# Residue Changes at a Helical Interface with a DHHA1 Domain

The target is the DHHA1 domain-containing protein from *Vibrio vulnificus*; the sequence shown may be one domain of it.

Target sequence: MEFCVFESVIAGYTVPTLNCNYMFASDAGNIMAEGVPFSATYQETGGYRKYSLRSVPNGGIDVSEIAAKFGGGGHKHAAGFKIALSELQWLDEPEGASYAL

Starting binder sequence: SPEEIEAALSNPEFRRFLAEAARVSPKLGPGFRRLLRKIIEQGGSAREAIDFAKAFEPLIRARLRNRMN

In silico complex, binder last:
């Protein structure tokens, strides 16, 4: 089962991350974001890995600032960005670098 | 369907999972119920919804270990 929550590094933060359909990004992201700076869900479709970031008001950070680092944006507690899969291909040499952004 | 939602919400495996999640935070129970309902409303089965919620078990267990310290 490839849909377990794991940790990835995004903008220097180690955060809970889940590969899931975009329609569940808010619910899954809000669950994972409890007690950490933010959470990430992603879906790979259309040639992109599309990240959705969530943080909680109490203790969470401004995820729009995180998303902006990768060309995205949004709101303080809900933001997104996408990376072309071709760009991630470069990052996965060495193995796993595509999950350290 | 309402039947699939009720089957999932009353499933003993899911109820045990919710009990563990609630030990991490009281917000997680309602969160997982809402996620499970959404999955089924989008056409998922009760089994698929419960399996999706169980993808969070590594997170729940890790958070419980941290609270014990």
């Amino acid at each position: 089962m490839e849909f377990c929550v794991f940790e990835s590094v995004i903008a220097g933060y180690t955060v809970p991350t889940l590969n899931c359909n975009y329609m569940f990004a808010s619910d899954a992201g809000n669950i994972m974001a409890e007690g950490v700076p933010f959470s990430a869900t992603y879906q790979e479709t259309g040639g992109y890995r599309k990240y959705s970031l969530r943080s909680v008001p109490n203790g969470g950070i401004d995820v729009s600032e995180i998303a902006a680092k990768f060309g995205g944006g949004g709101h303080k507690h809900a933001a997104g960005f996408k990376i072309a899969l071709s760009e991630l291909q470069w990052l996965d040499e060495p193995e796993g670098a595509s999950y350290a952004l | 369907s309402p039947e699939e939602i009720e089957a999932a919400l009353s499933n003993p495996e899911f109820r045990r999972f919710l009990a563990e999640a609630a030990r991490v935070s009281p917000k997680l129970g309602p969160g997982f119920r809402r996620l499970l309902r959404k999955i089924i409303e989008q056409g998922g089965s009760a089994r698929e919804a419960i399996d999706f919620a169980k993808a969070f078990e590594p997170l729940i267990r890790a958070r419980l270990r941290n609270r014990m310290n």

The structures and the binding outcomes described here were all computed from models, not measured, and should be read as predictions.

## K to V at position 27 with F to W at position 52

With K to V at position 27 and F to W at position 52, the binder likely ranked alongside the starting design, which served as the first baseline. Position 27 lies on the binder's helix 3, where K27 rested against target E34, and V27 did the same. On helix 4, F52 had lain against target L18, C20 and F24. W52 kept those neighbors and added F3, which binder A55 also reached. One aromatic side chain had replaced another, which may be why so little changed. The baseline stayed as it was.

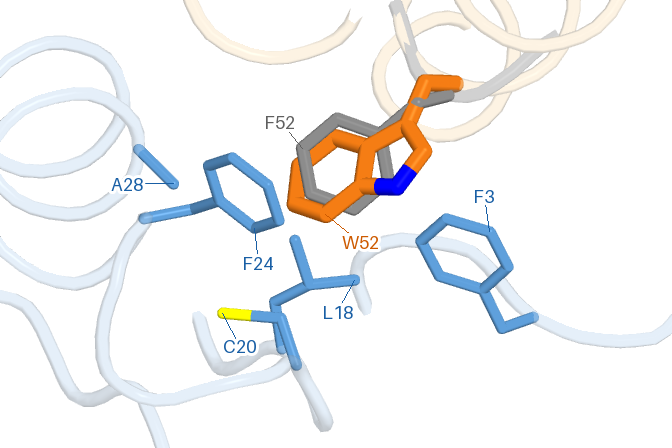
F to W at position 52, with the old side chain in gray, the new one in orange and target residues F3, L18, C20, F24 and A28 in blue. Only one of the repeated predictions is pictured each time, with dashes for its possible hydrogen bonds; only those that persist from model to model count as bonds in the text.

## G to R at position 31 with L to N at position 35

When G to R at position 31 and L to N at position 35 were introduced into the baseline, predicted binding to the target weakened. Both positions are on helix 3. G31 had made only slight contact with target I31; R31 hydrogen-bonded to S26, lay against D27 and N30, and formed a salt bridge with D27. L35 had been packed against F24, D27 and I31, whereas N35 kept only a hydrogen bond to D27. The binder also shifted on the target, and its K38 lost a salt bridge with D27, a hydrogen bond to the backbone of M23 and its packing against F24. Polar N35 was probably a poor substitute for leucine beside F24 and I31, though the pair cannot be separated. Neither change was kept.

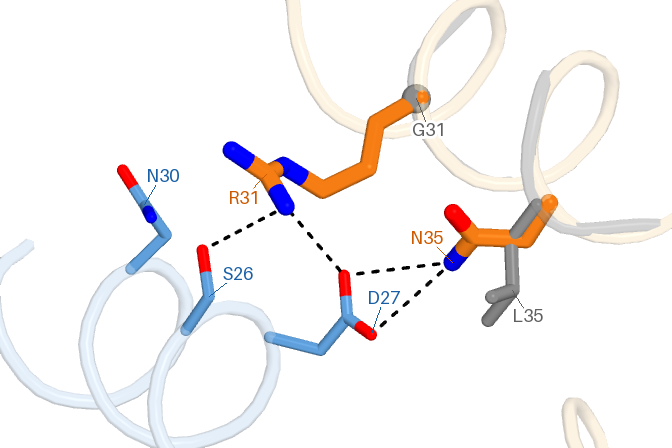
L to N at position 35 and G to R at position 31, with the old binder laid onto the new pose and target residues S26, D27 and N30 drawn.

## F to V at position 56 with R to K at position 63

Relative to the baseline, F to V at position 56 and R to K at position 63 were predicted to weaken the association with the target greatly. F56, on helix 4, had sat among target V5, L18, A28, I31 and M32; V56 touched only V5. Further along the helix, R63 had hydrogen-bonded to the backbone of M32 and E34, while K63 merely lay against G35. Binder F52 moved away from C20 and F24 toward F3 and V5, I39 gained contact with F3, and A55 lost its backbone hydrogen bond with V5. Valine was probably too small to fill the space phenylalanine had occupied, but the lysine may have contributed to the loss. The baseline was unchanged.

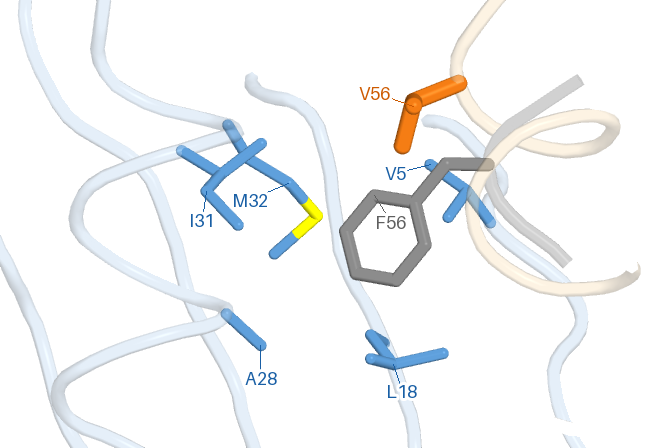
F to V at position 56, shown with target residues V5, L18, A28, I31 and M32.

## F to R at position 56

Carrying F to R at position 56, the modelled complex appeared far less stable than the baseline. This was a single change, so the loss belongs to position 56 itself. F56 had been surrounded by target V5, L18, A28, I31 and M32. The model did not place R56 reliably, so its new contacts cannot be described. A likely reason for the loss is that a charged side chain is costly to bury among mostly nonpolar neighbors. The phenylalanine remained in the baseline.

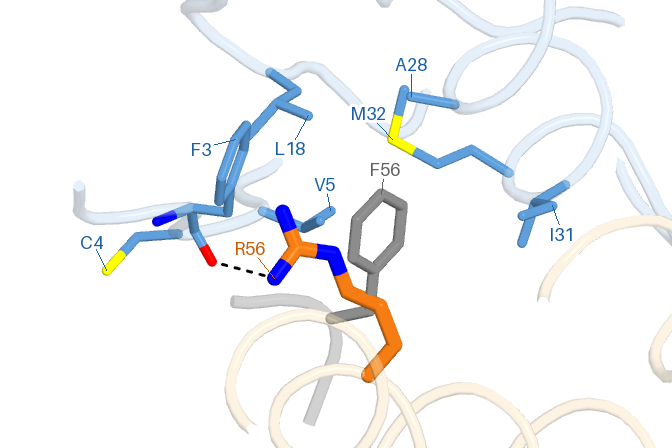
F to R at position 56, shown with target residues F3, C4, V5, L18, A28, I31 and M32.

## A to L at position 55 with P to D at position 58

For A to L at position 55 and P to D at position 58, the predicted outcome was no real change in affinity. On helix 4, A55 had shared a backbone-to-backbone hydrogen bond with target V5. L55 kept that bond and also rested against C4. P58 had only grazed C4 and V5, and D58 had no lasting contact with the target. The bond at position 55 does not depend on the side chain, which may help explain the tolerance there. The baseline carried on without either change.

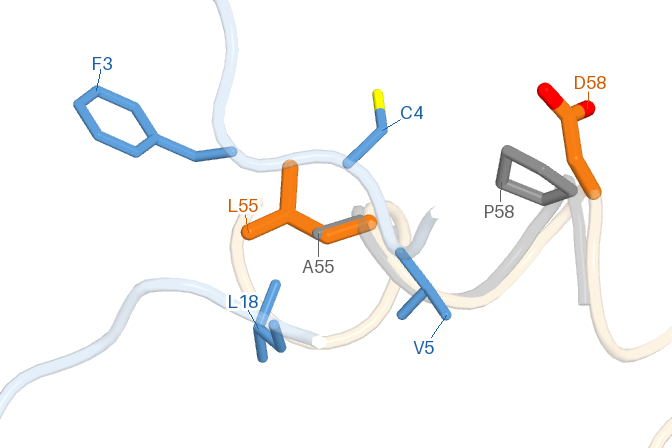
A to L at position 55 and P to D at position 58, shown with target residues F3, C4, V5 and L18.

## F to V at position 32 with L to G at position 59

The predicted binding outcome for F to V at position 32 and L to G at position 59, with the baseline as the point of comparison, was a loss. On helix 3, F32 had lain against target I31, and V32 still did. On helix 4, L59 had covered V5 and M32, but G59 made no lasting contact. Elsewhere, binder L35 lost I31, F52 exchanged C20 for F3, and A55 gained F3 while losing its backbone bond with V5. Glycine has no side chain with which to cover V5 and M32, a probable part of the cost, although the valine may have added to it. Both changes were dropped.

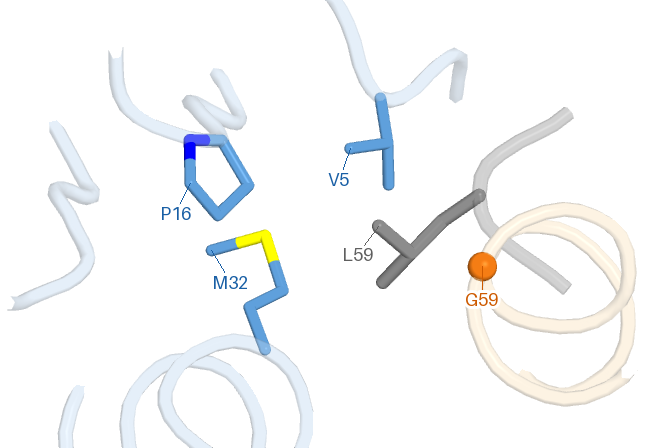
L to G at position 59, shown with target residues V5, P16 and M32.

## N to H at position 11 with G to A at position 31

With N to H at position 11 and G to A at position 31, the binder likely ranked above the baseline. Position 11 is in a loop, and neither N11 nor H11 had lasting contact with the target. On helix 3, G31 had scarcely met target I31, while A31 packed against it. The small nonpolar methyl group of alanine probably suited that isoleucine, but the models do not isolate its effect from that of H11. Both changes were carried forward, and the binder with H11 and A31 became the new baseline.

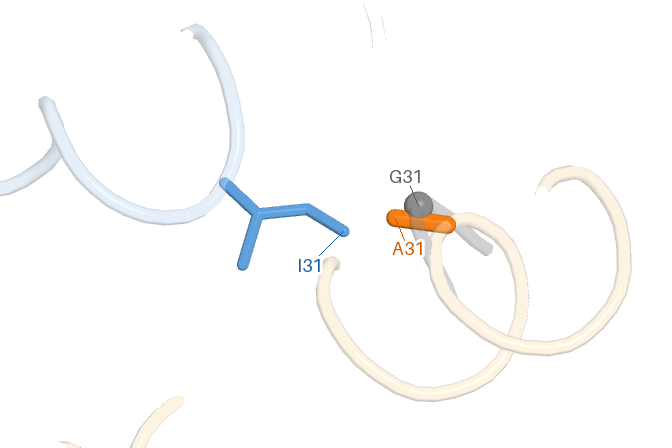
G to A at position 31, shown with target residue I31.

## I to H at position 39 with R to K at position 63

When I to H at position 39 and R to K at position 63 were introduced into the new baseline, predicted binding to the target weakened greatly. I39, on helix 3, had rested against target F24, and H39 kept that contact. On helix 4, R63 had hydrogen-bonded to the backbone of M32 and E34; K63 kept the bond to E34 but not the one to M32. Histidine is more polar than isoleucine and may have been less suited to F24, yet the lysine could also have contributed. The baseline kept I39 and R63.

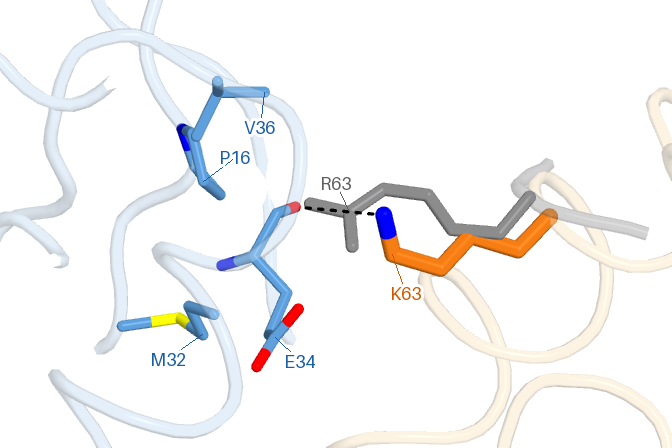
R to K at position 63, shown with target residues P16, M32, E34 and V36.

## L to Q at position 28 with F to M at position 32

Relative to the baseline, L to Q at position 28 and F to M at position 32 were predicted to weaken the association with the target by a wide margin. Both positions are on helix 3. L28 had made only marginal contact with target I31, whereas Q28 hydrogen-bonded to E34. M32 lay against I31, as F32 had. Binder S25 also gained a hydrogen bond to E34. The contacts therefore do not explain the loss, and they do not show which change was responsible. Neither was adopted.

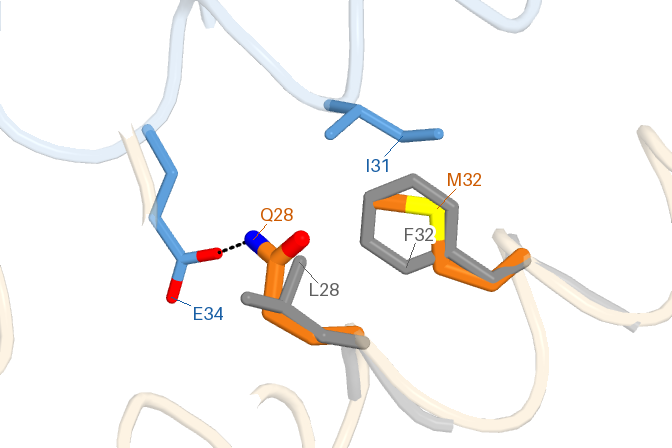
L to Q at position 28 and F to M at position 32, shown with target residues I31 and E34.

## F to Y at position 56 with L to I at position 59

Carrying F to Y at position 56 and L to I at position 59, the modelled complex appeared much less stable than the baseline. On helix 4, F56 had packed among target V5, L18, A28, I31 and M32; Y56 kept V5, I31 and M32 but lost L18 and A28. L59 had touched V5 and M32, and I59 kept only V5. Binder L28 gained I31, while P58 lost C4. The hydroxyl group of tyrosine was probably unwelcome in so nonpolar a setting, though the isoleucine may share the blame. F56 and L59 stayed in the baseline.

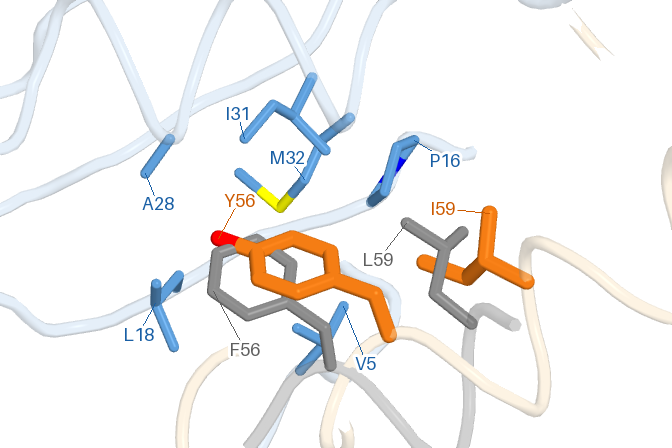
F to Y at position 56 and L to I at position 59, shown with target residues V5, P16, L18, A28, I31 and M32.

## L to I at position 35

For L to I at position 35, tested alone, the predicted outcome was a loss of affinity. On helix 3, L35 had rested against target F24. I35 kept that contact and added D27, while binder L28 gained I31. Nothing in these contacts accounts for the loss: both side chains are nonpolar and similar in size, and the modelled contacts had grown. The baseline kept its leucine.

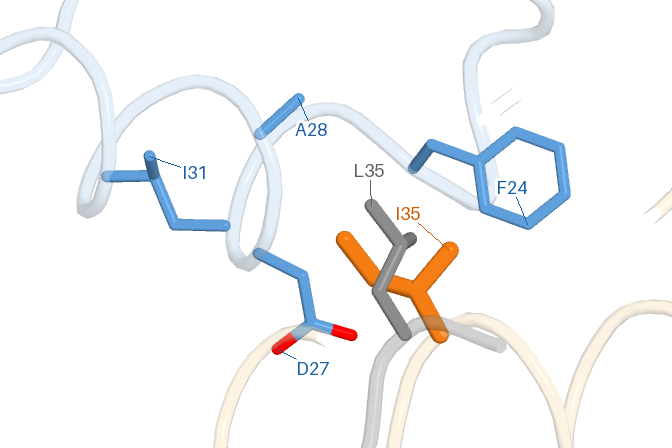
L to I at position 35, shown with target residues F24, D27, A28 and I31.

## K to D at position 27

The predicted binding outcome for K to D at position 27, with the baseline as the point of comparison, was a wash. K27, on helix 3, had made only faint contact with target E34, and D27 of the binder had no lasting contact with the target. The side chain's charge was reversed, but it probably lay too far toward the edge of the interface for that to matter much. K27 was retained.

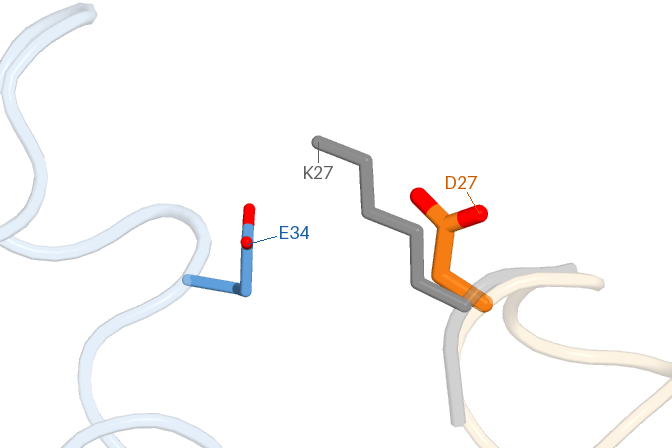
K to D at position 27, shown with target residue E34.

## F to M at position 52

With F to M at position 52, the binder likely ranked above the baseline. This was a single change on helix 4. F52 had packed against target L18 and C20; M52 turned to M1 and F3 instead. Binder S25 gained contact with E34, and L28 gained I31 and E34. Against that, A55 lost its backbone bond with V5, P58 lost C4 and L59 lost V5. Methionine's flexible, nonpolar side chain probably suited M1 and F3. M52 joined H11 and A31 in the new baseline.

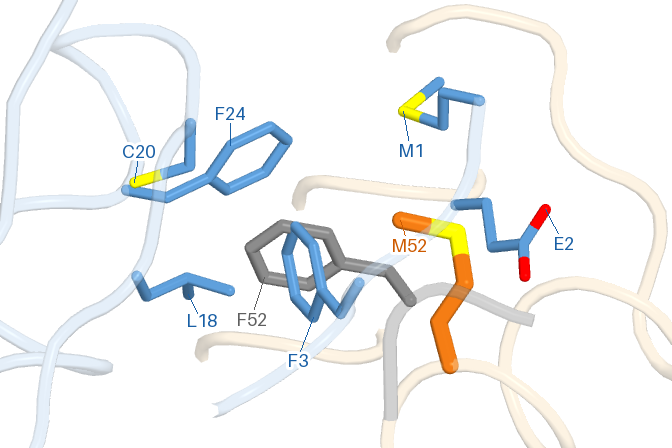
F to M at position 52, shown with target residues M1, E2, F3, L18, C20 and F24.

## L to I at position 35 with A to R at position 53

When L to I at position 35 and A to R at position 53 were introduced into the baseline, predicted binding to the target improved. On helix 3, L35 had lain against target F3 and F24; I35 met F24, D27 and A28. On helix 4, neither A53 nor R53 had lasting contact with the target. Binder A31 gained D27 and I39 gained F3, while L28 lost E34, K38 lost M23 and M52 lost M1.

The same isoleucine had been predicted to weaken binding when tested alone, at a time when position 52 was still phenylalanine. Either M52 or R53 may have altered its effect, and the contacts do not decide between them. Both changes were carried forward, giving a baseline with H11, A31, I35, M52 and R53.

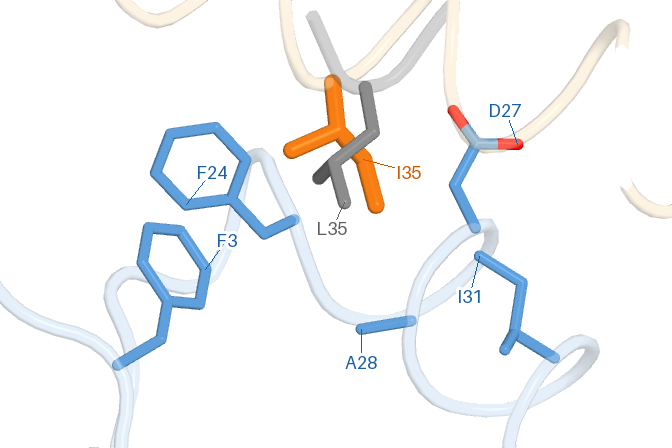
L to I at position 35, shown with target residues F3, F24, D27, A28 and I31.

## R to Q at position 34 with Q to L at position 42

Relative to the baseline, R to Q at position 34 and Q to L at position 42 were not predicted to alter the association with the target appreciably. Both positions are on helix 3. R34 had packed against target D27 and formed a salt bridge with it; Q34 only brushed it. Q42 had rested against M23, while L42 reached M1, M23 and F24, and binder K38 gained M23. The added nonpolar contact may have offset the lost charge pairing, but the combined result cannot confirm this. The baseline kept R34 and Q42.

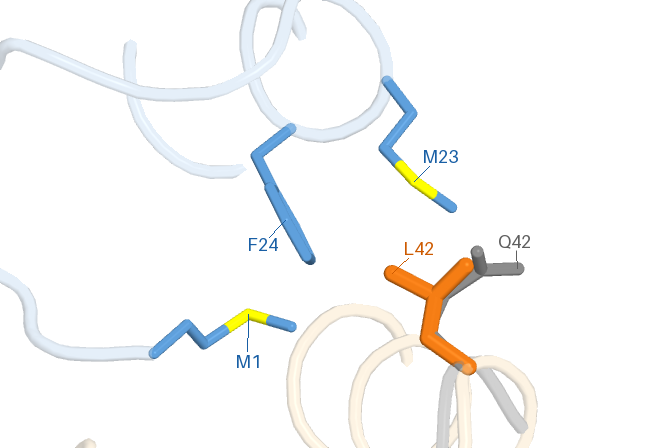
Q to L at position 42, shown with target residues M1, M23 and F24.

## A to V at position 31 with F to Y at position 32

Carrying A to V at position 31 and F to Y at position 32, the modelled complex appeared far less stable than the baseline. On helix 3, A31 had touched target D27 and I31, and F32 had lain against I31. Neither V31 nor Y32 was placed reliably by the model, so the contacts offer no sound explanation and no way to divide the loss. Both changes were set aside.

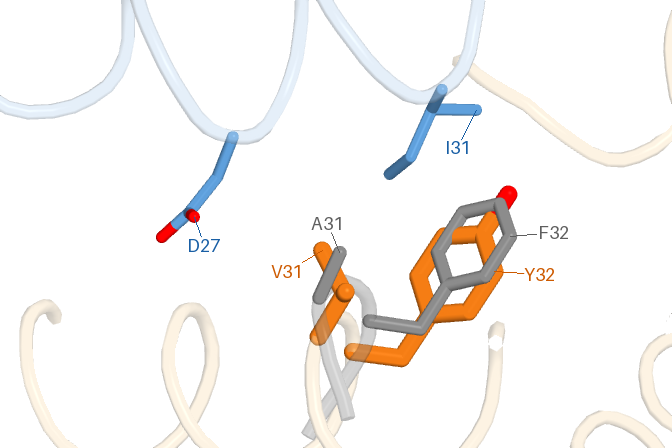
A to V at position 31 and F to Y at position 32, shown with target residues D27 and I31.

## L to H at position 28 with A to F at position 31

For L to H at position 28 and A to F at position 31, the predicted outcome was a loss of affinity. On helix 3, H28 kept the contact L28 had made with target I31. F31 kept A31's contacts with D27 and I31 and added N30. Elsewhere, binder M52 gained M1, F56 gained L18 and A55 gained a backbone bond with V5, but S25 lost its hydrogen bond to E34 and I39 lost M1 and F3. Phenylalanine is much larger than alanine, and its bulk may have cost more than its extra contact returned, though H28 may also have played a part. The baseline did not change.

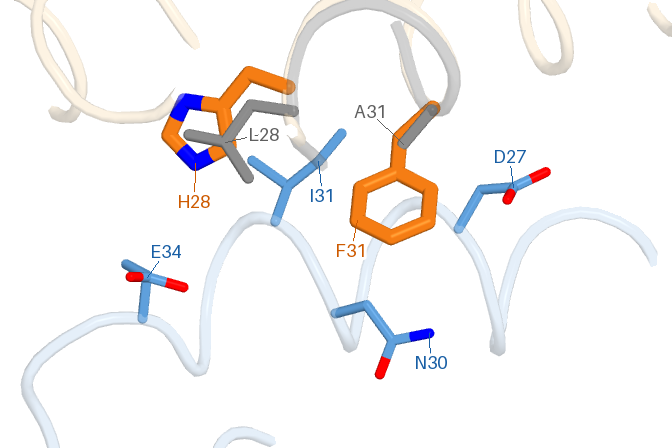
A to F at position 31 and L to H at position 28, shown with target residues D27, N30, I31 and E34.

## A to V at position 31 with K to L at position 38

The predicted binding outcome for A to V at position 31 and K to L at position 38, with the baseline as the point of comparison, was a large loss. On helix 3, V31 kept A31's contacts with target D27 and I31. K38 had packed against F24, formed a salt bridge with D27 and hydrogen-bonded to the backbone of M23; L38 kept only F24. Binder S25 lost E34, and I35 lost A28. The missing positive charge near D27 was probably costly, although the valine was not tested separately. A31 and K38 remained.

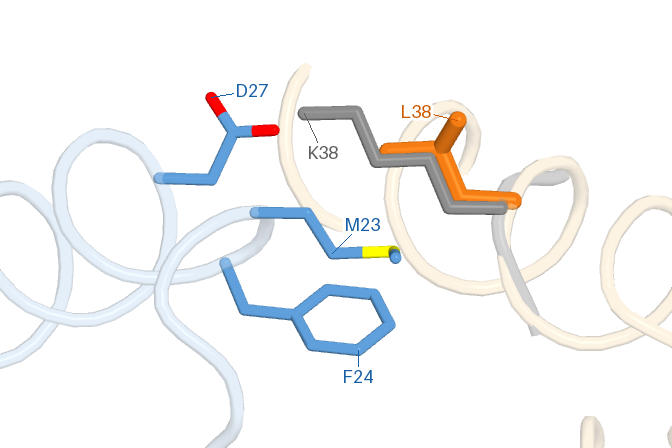
K to L at position 38, shown with target residues M23, F24 and D27.

## I to L at position 39 with L to P at position 59

With I to L at position 39 and L to P at position 59, the binder likely ranked below the baseline. On helix 3, L39 kept all of I39's neighbors: target M1, F3 and F24. On helix 4, L59 had rested against M32, but P59 had no lasting contact, while binder V24 gained E34. Proline tends to disrupt helices, a plausible source of the loss, but the leucine at position 39 cannot be ruled out. Neither change was kept.

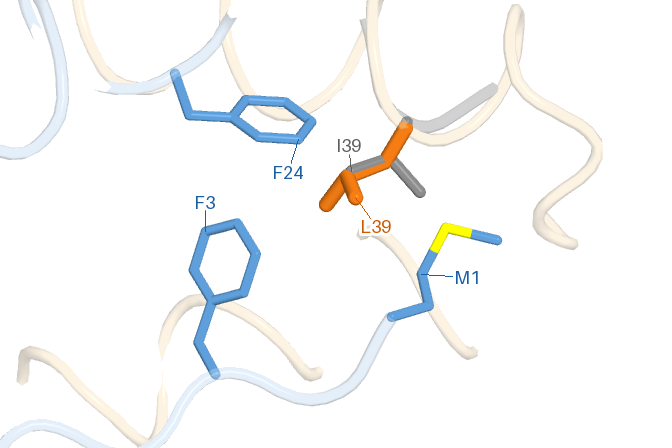
I to L at position 39, shown with target residues M1, F3 and F24.

## The overall best design

The best design overall was the baseline carrying H11, A31, I35, M52 and R53. It was predicted to bind far better than the starting design, and its interface was modelled with confidence.

Final binder sequence: SPEEIEAALSHPEFRRFLAEAARVSPKLGPAFRRILRKIIEQGGSAREAIDMRKAFEPLIRARLRNRMN

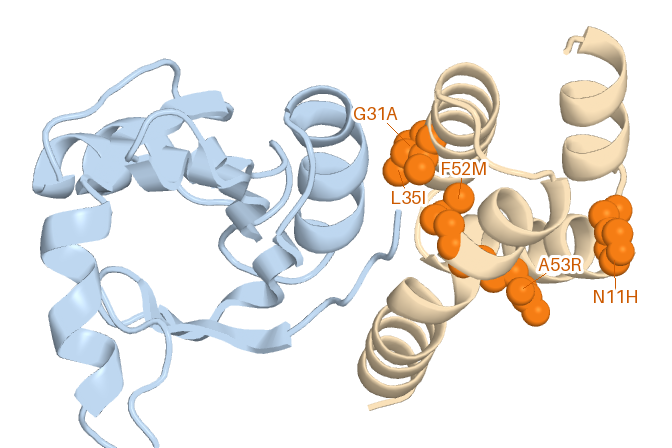
The whole final complex, with the target in pale blue, the binder in pale orange and the side chains that differ from the start as orange spheres.

## What this target wants from a binder

The predictions favor an aromatic, fully nonpolar side chain at position 56, set among target V5, I31 and M32. Arginine there was costly on its own, and valine and tyrosine fared badly in pairs. Nearby, leucine at position 59 looks worth keeping: glycine, isoleucine and proline all appeared in weakened variants, though never alone.

At position 52, the predictions favor flexible, nonpolar methionine near F3, the clearest single improvement. Position 35 also wants a nonpolar side chain, but the choice between leucine and isoleucine seems to depend on the rest of the binder. Isoleucine at position 39 suits M1, F3 and F24; histidine and leucine there came only in weakened pairs.

Position 31 appears to want something small. Alanine arrived with an improvement, while arginine, valine and phenylalanine all accompanied losses. Its neighbors L28 and F32 are also best left alone, since every pair that altered either one was predicted to be weaker, even where contact with I31 survived.

For polar contacts, the predictions favor lysine at position 38, which serves both D27 and the backbone of M23, and arginine at position 63, which reaches the backbone of M32 and E34. The evidence for each comes from paired changes. The salt bridge from R34 to D27 seems more negotiable, at least when position 42 becomes leucine. Positions 27, 55 and 58 tolerated the changes tried and offer room to vary.

What to avoid, above all, is polarity or charge in the nonpolar pocket around position 56. Nor should a new contact be taken as a gain in itself: several variants added contacts and were still predicted to bind less well.